The starting design is a 65-residue minibinder, modelled with its first helix lying across strands and loops of its target, the bacterial large ribosomal subunit protein bL21. A binder strand and a second helix add further contacts. All structures and effects described here come from a structural model, and although plausible, they have not been checked by experiment.

Target sequence: MYAIIEAGGKQHRVTEGERLRIDLRKDLKKGDKVDFDRVLMVGGDNFKVGAPLVEGAVVNAVVTDMGKDGEGVRGEKIRVYKKIRRHGYEKNRGHRQRYTEVRIEKISG

Starting binder sequence: SNERIREAVRYMRNILRFLRRKYGPGEIEKAEVEGNTLTIYWKTKKGTPKVPFPIPDSVAEVLAQ

Here is the predicted structure of the unmutated complex.
Amino acid sequence: MYAIIEAGGKQHRVTEGERLRIDLRKDLKKGDKVDFDRVLMVGGDNFKVGAPLVEGAVVNAVVTDMGKDGEGVRGEKIRVYKKIRRHGYEKNRGHRQRYTEVRIEKISG
Amino acid sequence: SNERIREAVRYMRNILRFLRRKYGPGEIEKAEVEGNTLTIYWKTKKGTPKVPFPIPDSVAEVLAQ
């Protein structure tokens, strides 16, 4: 059984026990419970499709990692090189998206 | 990826719209994904037709367990 949820404007396919990275939520701490109530679809043993949301469905999660000092988990380093016509001041600039990592505990729906 | 997940949800919503239009109001009793075929058992007051739909690889990968 899996769910497709919407969190932070992004869709995620999740299963119970899976670790999921969502866009950083600075209000959260490791161990906090998080409920995802924007469930777009449930699949596998029980198929339900939302219009736009599956009524009564929820995905329960717990925060497993907030990174150093709660600043979020660092993602893959992304170089900003599409604007290279100004090479000299942006050439070595790195960017890392920051995330809140959660574990999916239960899919109800 | 996120785009493939979004595509799969849209595909499913379109399938449900088709089923409601053709067979009337109902709900999914059961759905099975085998290869590139999604089979939906569409439960209605008049019965439960078993309806196969071809699906692209991208959609099948999202919908399969």

On the first helix, binder N2 and R6 hydrogen-bond to target Q11, while I5, V9, M12 and L16 cover a largely nonpolar surface that includes target I4, L40, M41 and V49. Binder R13 reaches the target backbone at G50 and P52, and strand residues I28 and A31 meet target F47. On the second helix, the backbones of V62 and L63 bond to target R13 and Y2, respectively. Each step is compared with the baseline, the best design so far, and every swap is in the binder.

Step 1 combines R13W and V62A, and predicted affinity is much lower. Tryptophan still touches target P52 and bonds to G50, but lacks arginine's bond to the P52 backbone. Alanine keeps the backbone bond to target R13. Either the lost polar contact or the smaller side chain at 62 could be responsible.

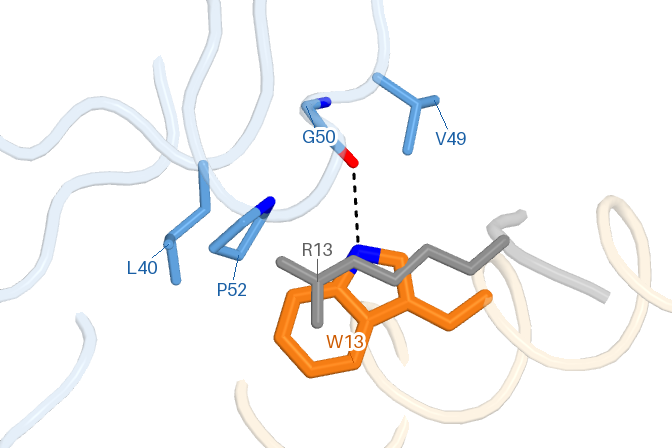
R13W is shown with target L40, V49, G50 and P52, with the old side chain gray, the new one orange and target residues blue. In every panel, a dashed line is a polar contact in that particular model; the description keeps to bonds found in a majority of the models.

Step 2, R6S with V62D, brings a large predicted loss. The model cannot place this variant reliably, so its contacts are unknown. Serine may be too short to reach target Q11, and aspartate puts a charge at a nonpolar position, but their effects cannot be separated.

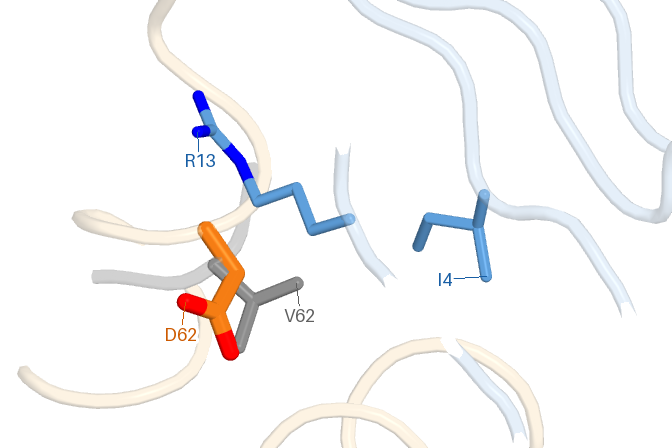
V62D is shown with target I4 and R13.

In step 3, R6K is predicted to be tolerated, with little change. Lysine rests against target Q11 without arginine's hydrogen bond, suggesting that this bond is dispensable.

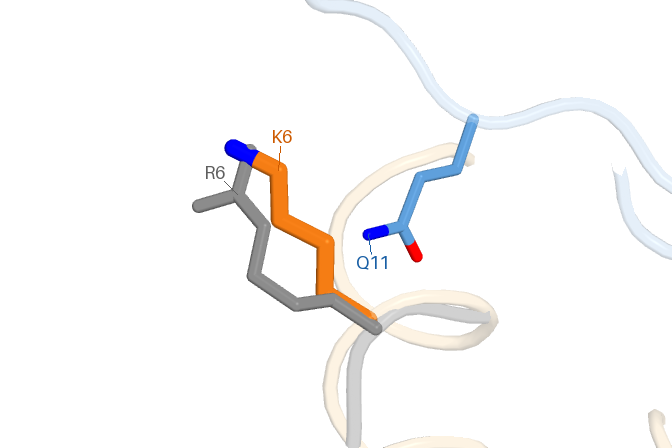
R6K is shown with target Q11.

Step 4 pairs I5A with V9E and is predicted to diminish binding sharply. No dependable pose emerges. In the baseline, I5 spans target I4, Q11, H12 and R13, and V9 contacts I4 and L40. Shrinking one and charging the other probably disrupts this close packing.

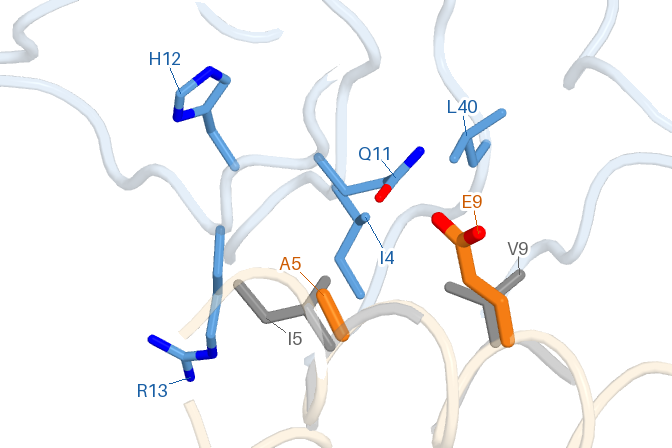
I5A and V9E are shown with target I4, Q11, H12, R13 and L40, with the variant laid onto the earlier design's pose.

Step 5, L16R with L63F, is predicted to be very harmful. Arginine preserves the contact with target V49. Phenylalanine still meets target M41, but the backbone bond from position 63 to target Y2 disappears.

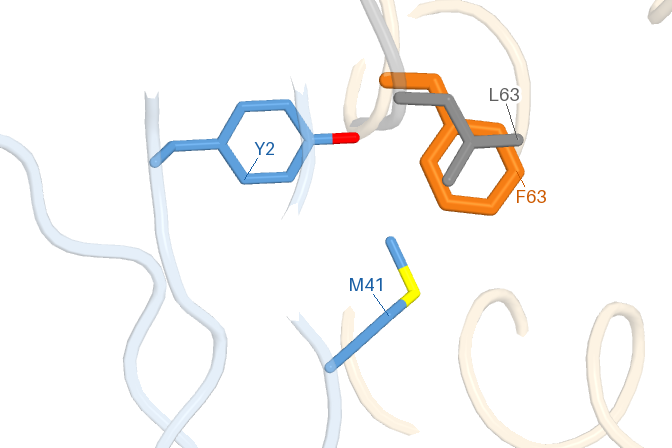
L63F is shown with target Y2 and M41.

Step 6 makes L63F alone, and predicted affinity is far lower. The ring touches target M41 and F47, yet the bond to Y2 is again missing. This swap could therefore account for step 5, perhaps because the bulky ring displaces the binder backbone.

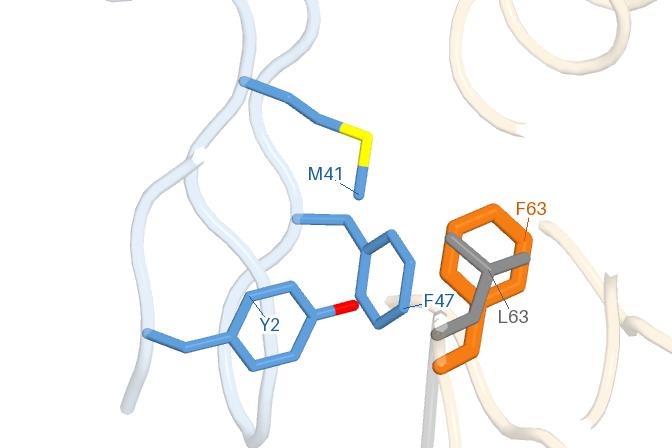
L63F is shown with target Y2, M41 and F47.

In step 7, L63Q and A64Y are predicted to be severely damaging. The variant's placement is uncertain. Polar glutamine may suit target M41 poorly, although the tyrosine, replacing an alanine that only grazed target R13, may also contribute.

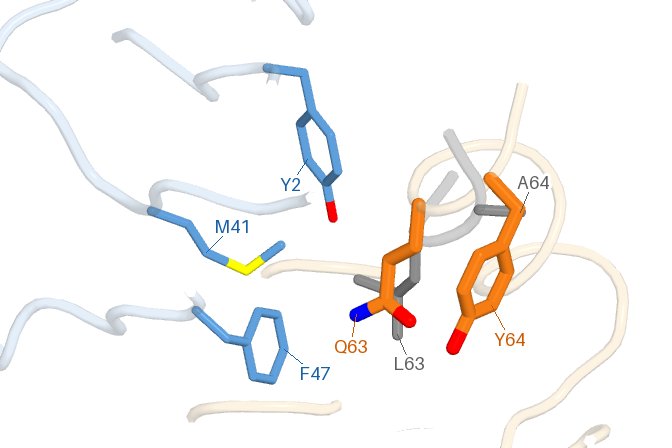
L63Q and A64Y are shown with target Y2, M41 and F47.

Step 8 introduces R6N and A31L, for a large predicted loss. Asparagine still bonds to target Q11, and leucine still meets F47. However, binder I28 shifts from target F47 to V49, and binder R13 loses its bond to G50. The larger residue at 31 may push the strand aside, but neither swap is tested alone.

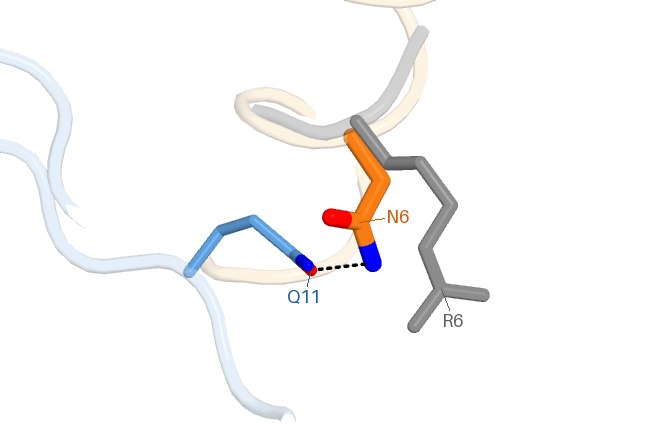
R6N is shown with target Q11.

Step 9, N2E, is predicted to boost binding. Glutamate gives up asparagine's bond to the side chain of target Q11, keeps the bond to its backbone and adds contact with target K10. A negative charge beside that lysine plausibly explains the gain. N2E enters the baseline, where binder R6 now bonds to the backbone of target G9 and I28 loosens from F47.

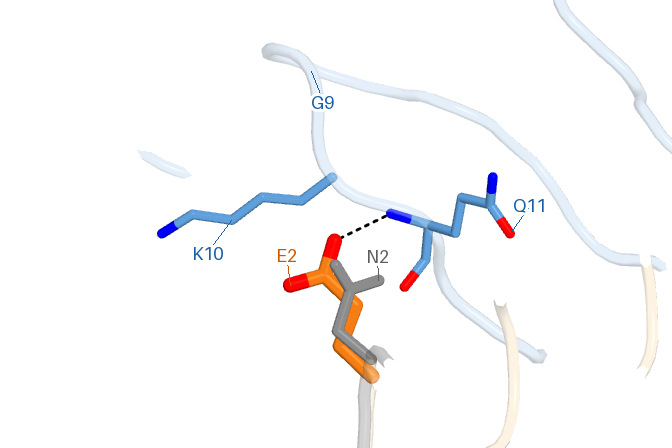
N2E is shown with target G9, K10 and Q11.

With E2R and R6I in step 10, predicted affinity is lower. Arginine brings a positive charge close to target K10 and forfeits the bond to the Q11 backbone, while isoleucine cannot bond to G9. Repulsion would fit step 9, though both swaps may matter.

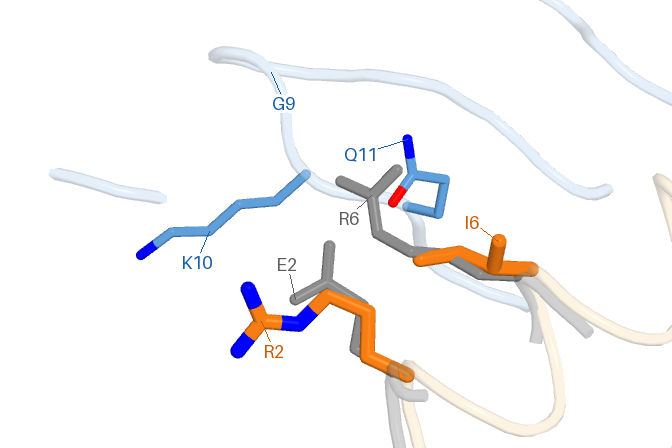
E2R and R6I are shown with target G9, K10 and Q11.

Step 11 joins R6K to L63T and is predicted to diminish binding greatly. Threonine only brushes target Y2, M41 and F47, and the backbone bond to Y2 is gone. Binder E2 also loses its hold on target K10 and the Q11 backbone. Since R6K was neutral on the earlier baseline, L63T is the likelier cause.

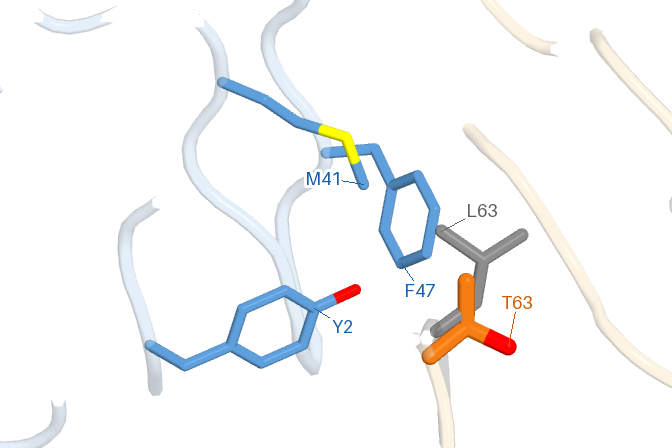
L63T is shown with target Y2, M41 and F47.

Step 12, I28Q with L63I, gives a steep predicted loss. Glutamine gains bonds to the backbone of target F47 and V49, and isoleucine retains the Y2 bond while touching M41 and F47. These contacts do not explain the result, but they suggest that keeping the Y2 bond is not sufficient.

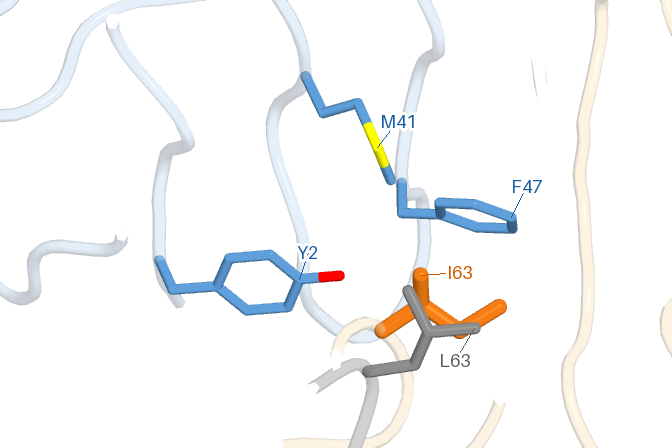
L63I is shown with target Y2, M41 and F47.

In step 13, L16K is predicted to be harmless, with no clear benefit. Lysine trades leucine's nonpolar contact with target V49 for a bond to its backbone, and the two may be roughly equivalent.

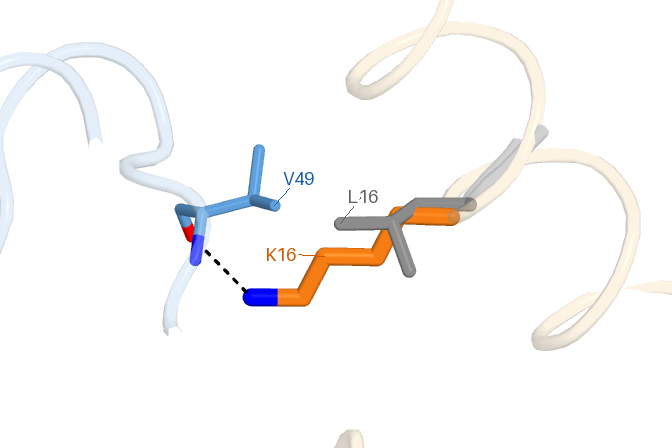
L16K is shown with target V49.

Step 14, L63E, is predicted to be highly damaging. The model finds no convincing arrangement for the complex. A charged carboxylate is probably a poor replacement for leucine against the nonpolar target M41.

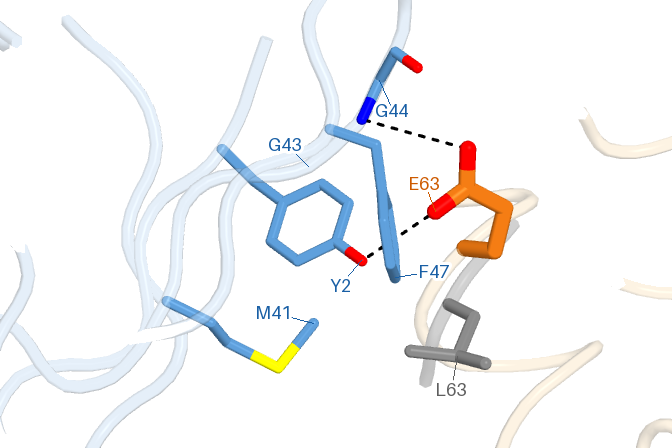
L63E is shown with target Y2, M41, G43, G44 and F47.

Step 15 combines two loop swaps, I55L and Q65Y, and predicted affinity is higher. Glutamine made only glancing contact with target Y2 and R13, whereas tyrosine lies against both, reaches T15 and hydrogen-bonds to E18. Binder E61 also gains a backbone bond to target R13. Position 55 has no consistent target contact, so tyrosine seems the likelier source, though it is not isolated. Both swaps join the baseline.

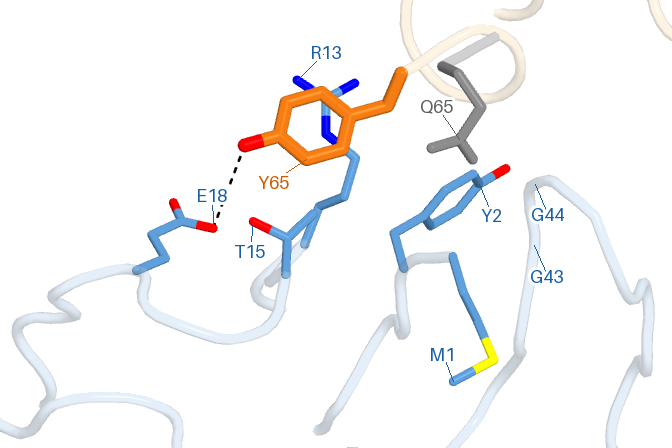
Q65Y is shown with target M1, Y2, R13, T15, E18, G43 and G44.

In step 16, I5F leaves predicted affinity about the same. Phenylalanine covers target I4, Q11, H12 and R13 as isoleucine did, while binder R6 loses its bond to G9. The site appears to have room for a ring without rewarding it.

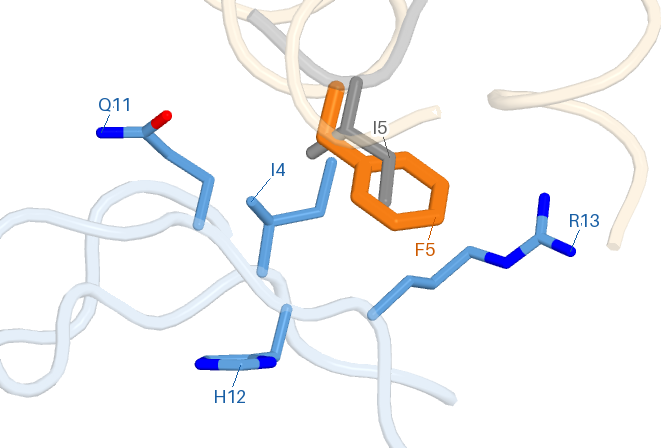
I5F is shown with target I4, Q11, H12 and R13.

Step 17, R6E with I28A, is predicted to be tolerated, without a gain. Glutamate loses the bond to target G9 and scarcely reaches Q11, and position 28 remains marginal. Binder E2 loses its contacts with target K10 and Q11, while binder R13 forms a salt bridge with target E6, near the like-charged target R38. These changes may offset one another.

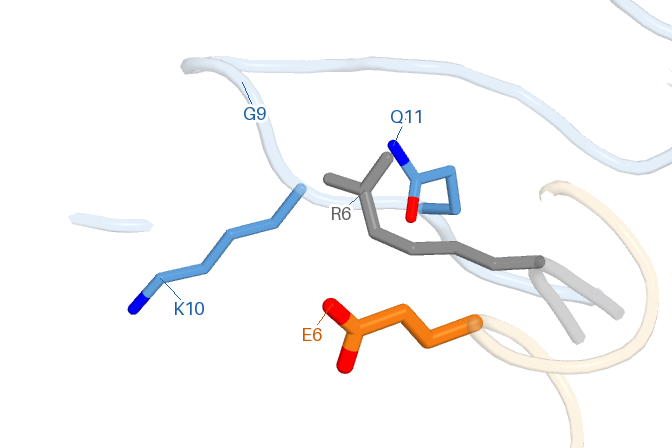
R6E is shown with target G9, K10 and Q11.

Step 18, L16V with Y65D, is predicted to be advantageous. Valine keeps the contact with target V49. Aspartate abandons tyrosine's contacts and lies against target G44, close to the like-charged D45, which does not itself explain a gain. The benefit may be indirect: binder M12 now reaches target F47, and A64 takes over from E61 in bonding to target R13. Both swaps are kept, and neither can be credited alone.

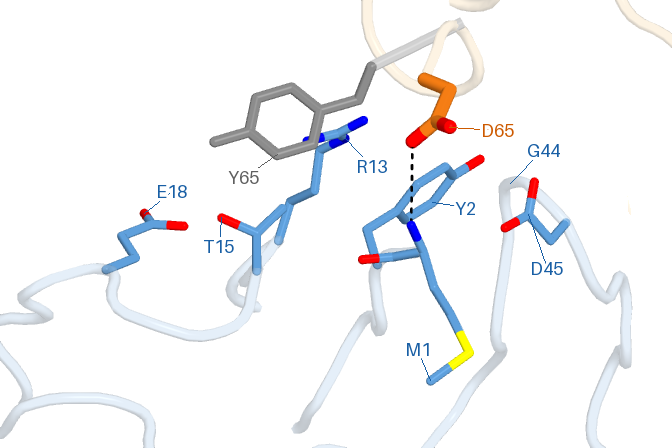
Y65D is shown with target M1, Y2, R13, T15, E18, G44 and D45.

The design from step 18 is the best overall. It differs from the start by N2E, L16V, I55L and Q65D, has a confidently modelled interface, and its predicted affinity is far higher.

Final binder sequence: SEERIREAVRYMRNIVRFLRRKYGPGEIEKAEVEGNTLTIYWKTKKGTPKVPFPLPDSVAEVLAD

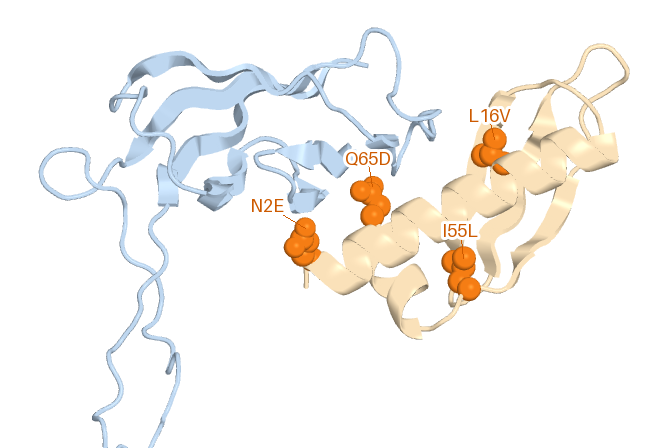
The final complex is shown with the target pale blue, the binder pale orange and the side chains that differ from the start as orange spheres.

For this target, the predictions favor a nonpolar helix face, with binder I5, V9 and M12 covering target I4, L40, M41 and F47, and phenylalanine also acceptable at 5. They favor glutamate at binder position 2 beside target K10, and backbone bonds from positions 62 to 64 to target R13 and Y2. Leucine at 63 is the clearest preference: every variant replacing it has much lower predicted affinity, including phenylalanine and glutamate tried alone. Binder R13, V62 and the small A31 are worth retaining, although the evidence comes from paired swaps. Positions 6 and 16 are more permissive, and position 65 accommodates tyrosine or aspartate. The predictions argue against a positive charge facing target K10 and against shrinking or charging the nonpolar core of the interface.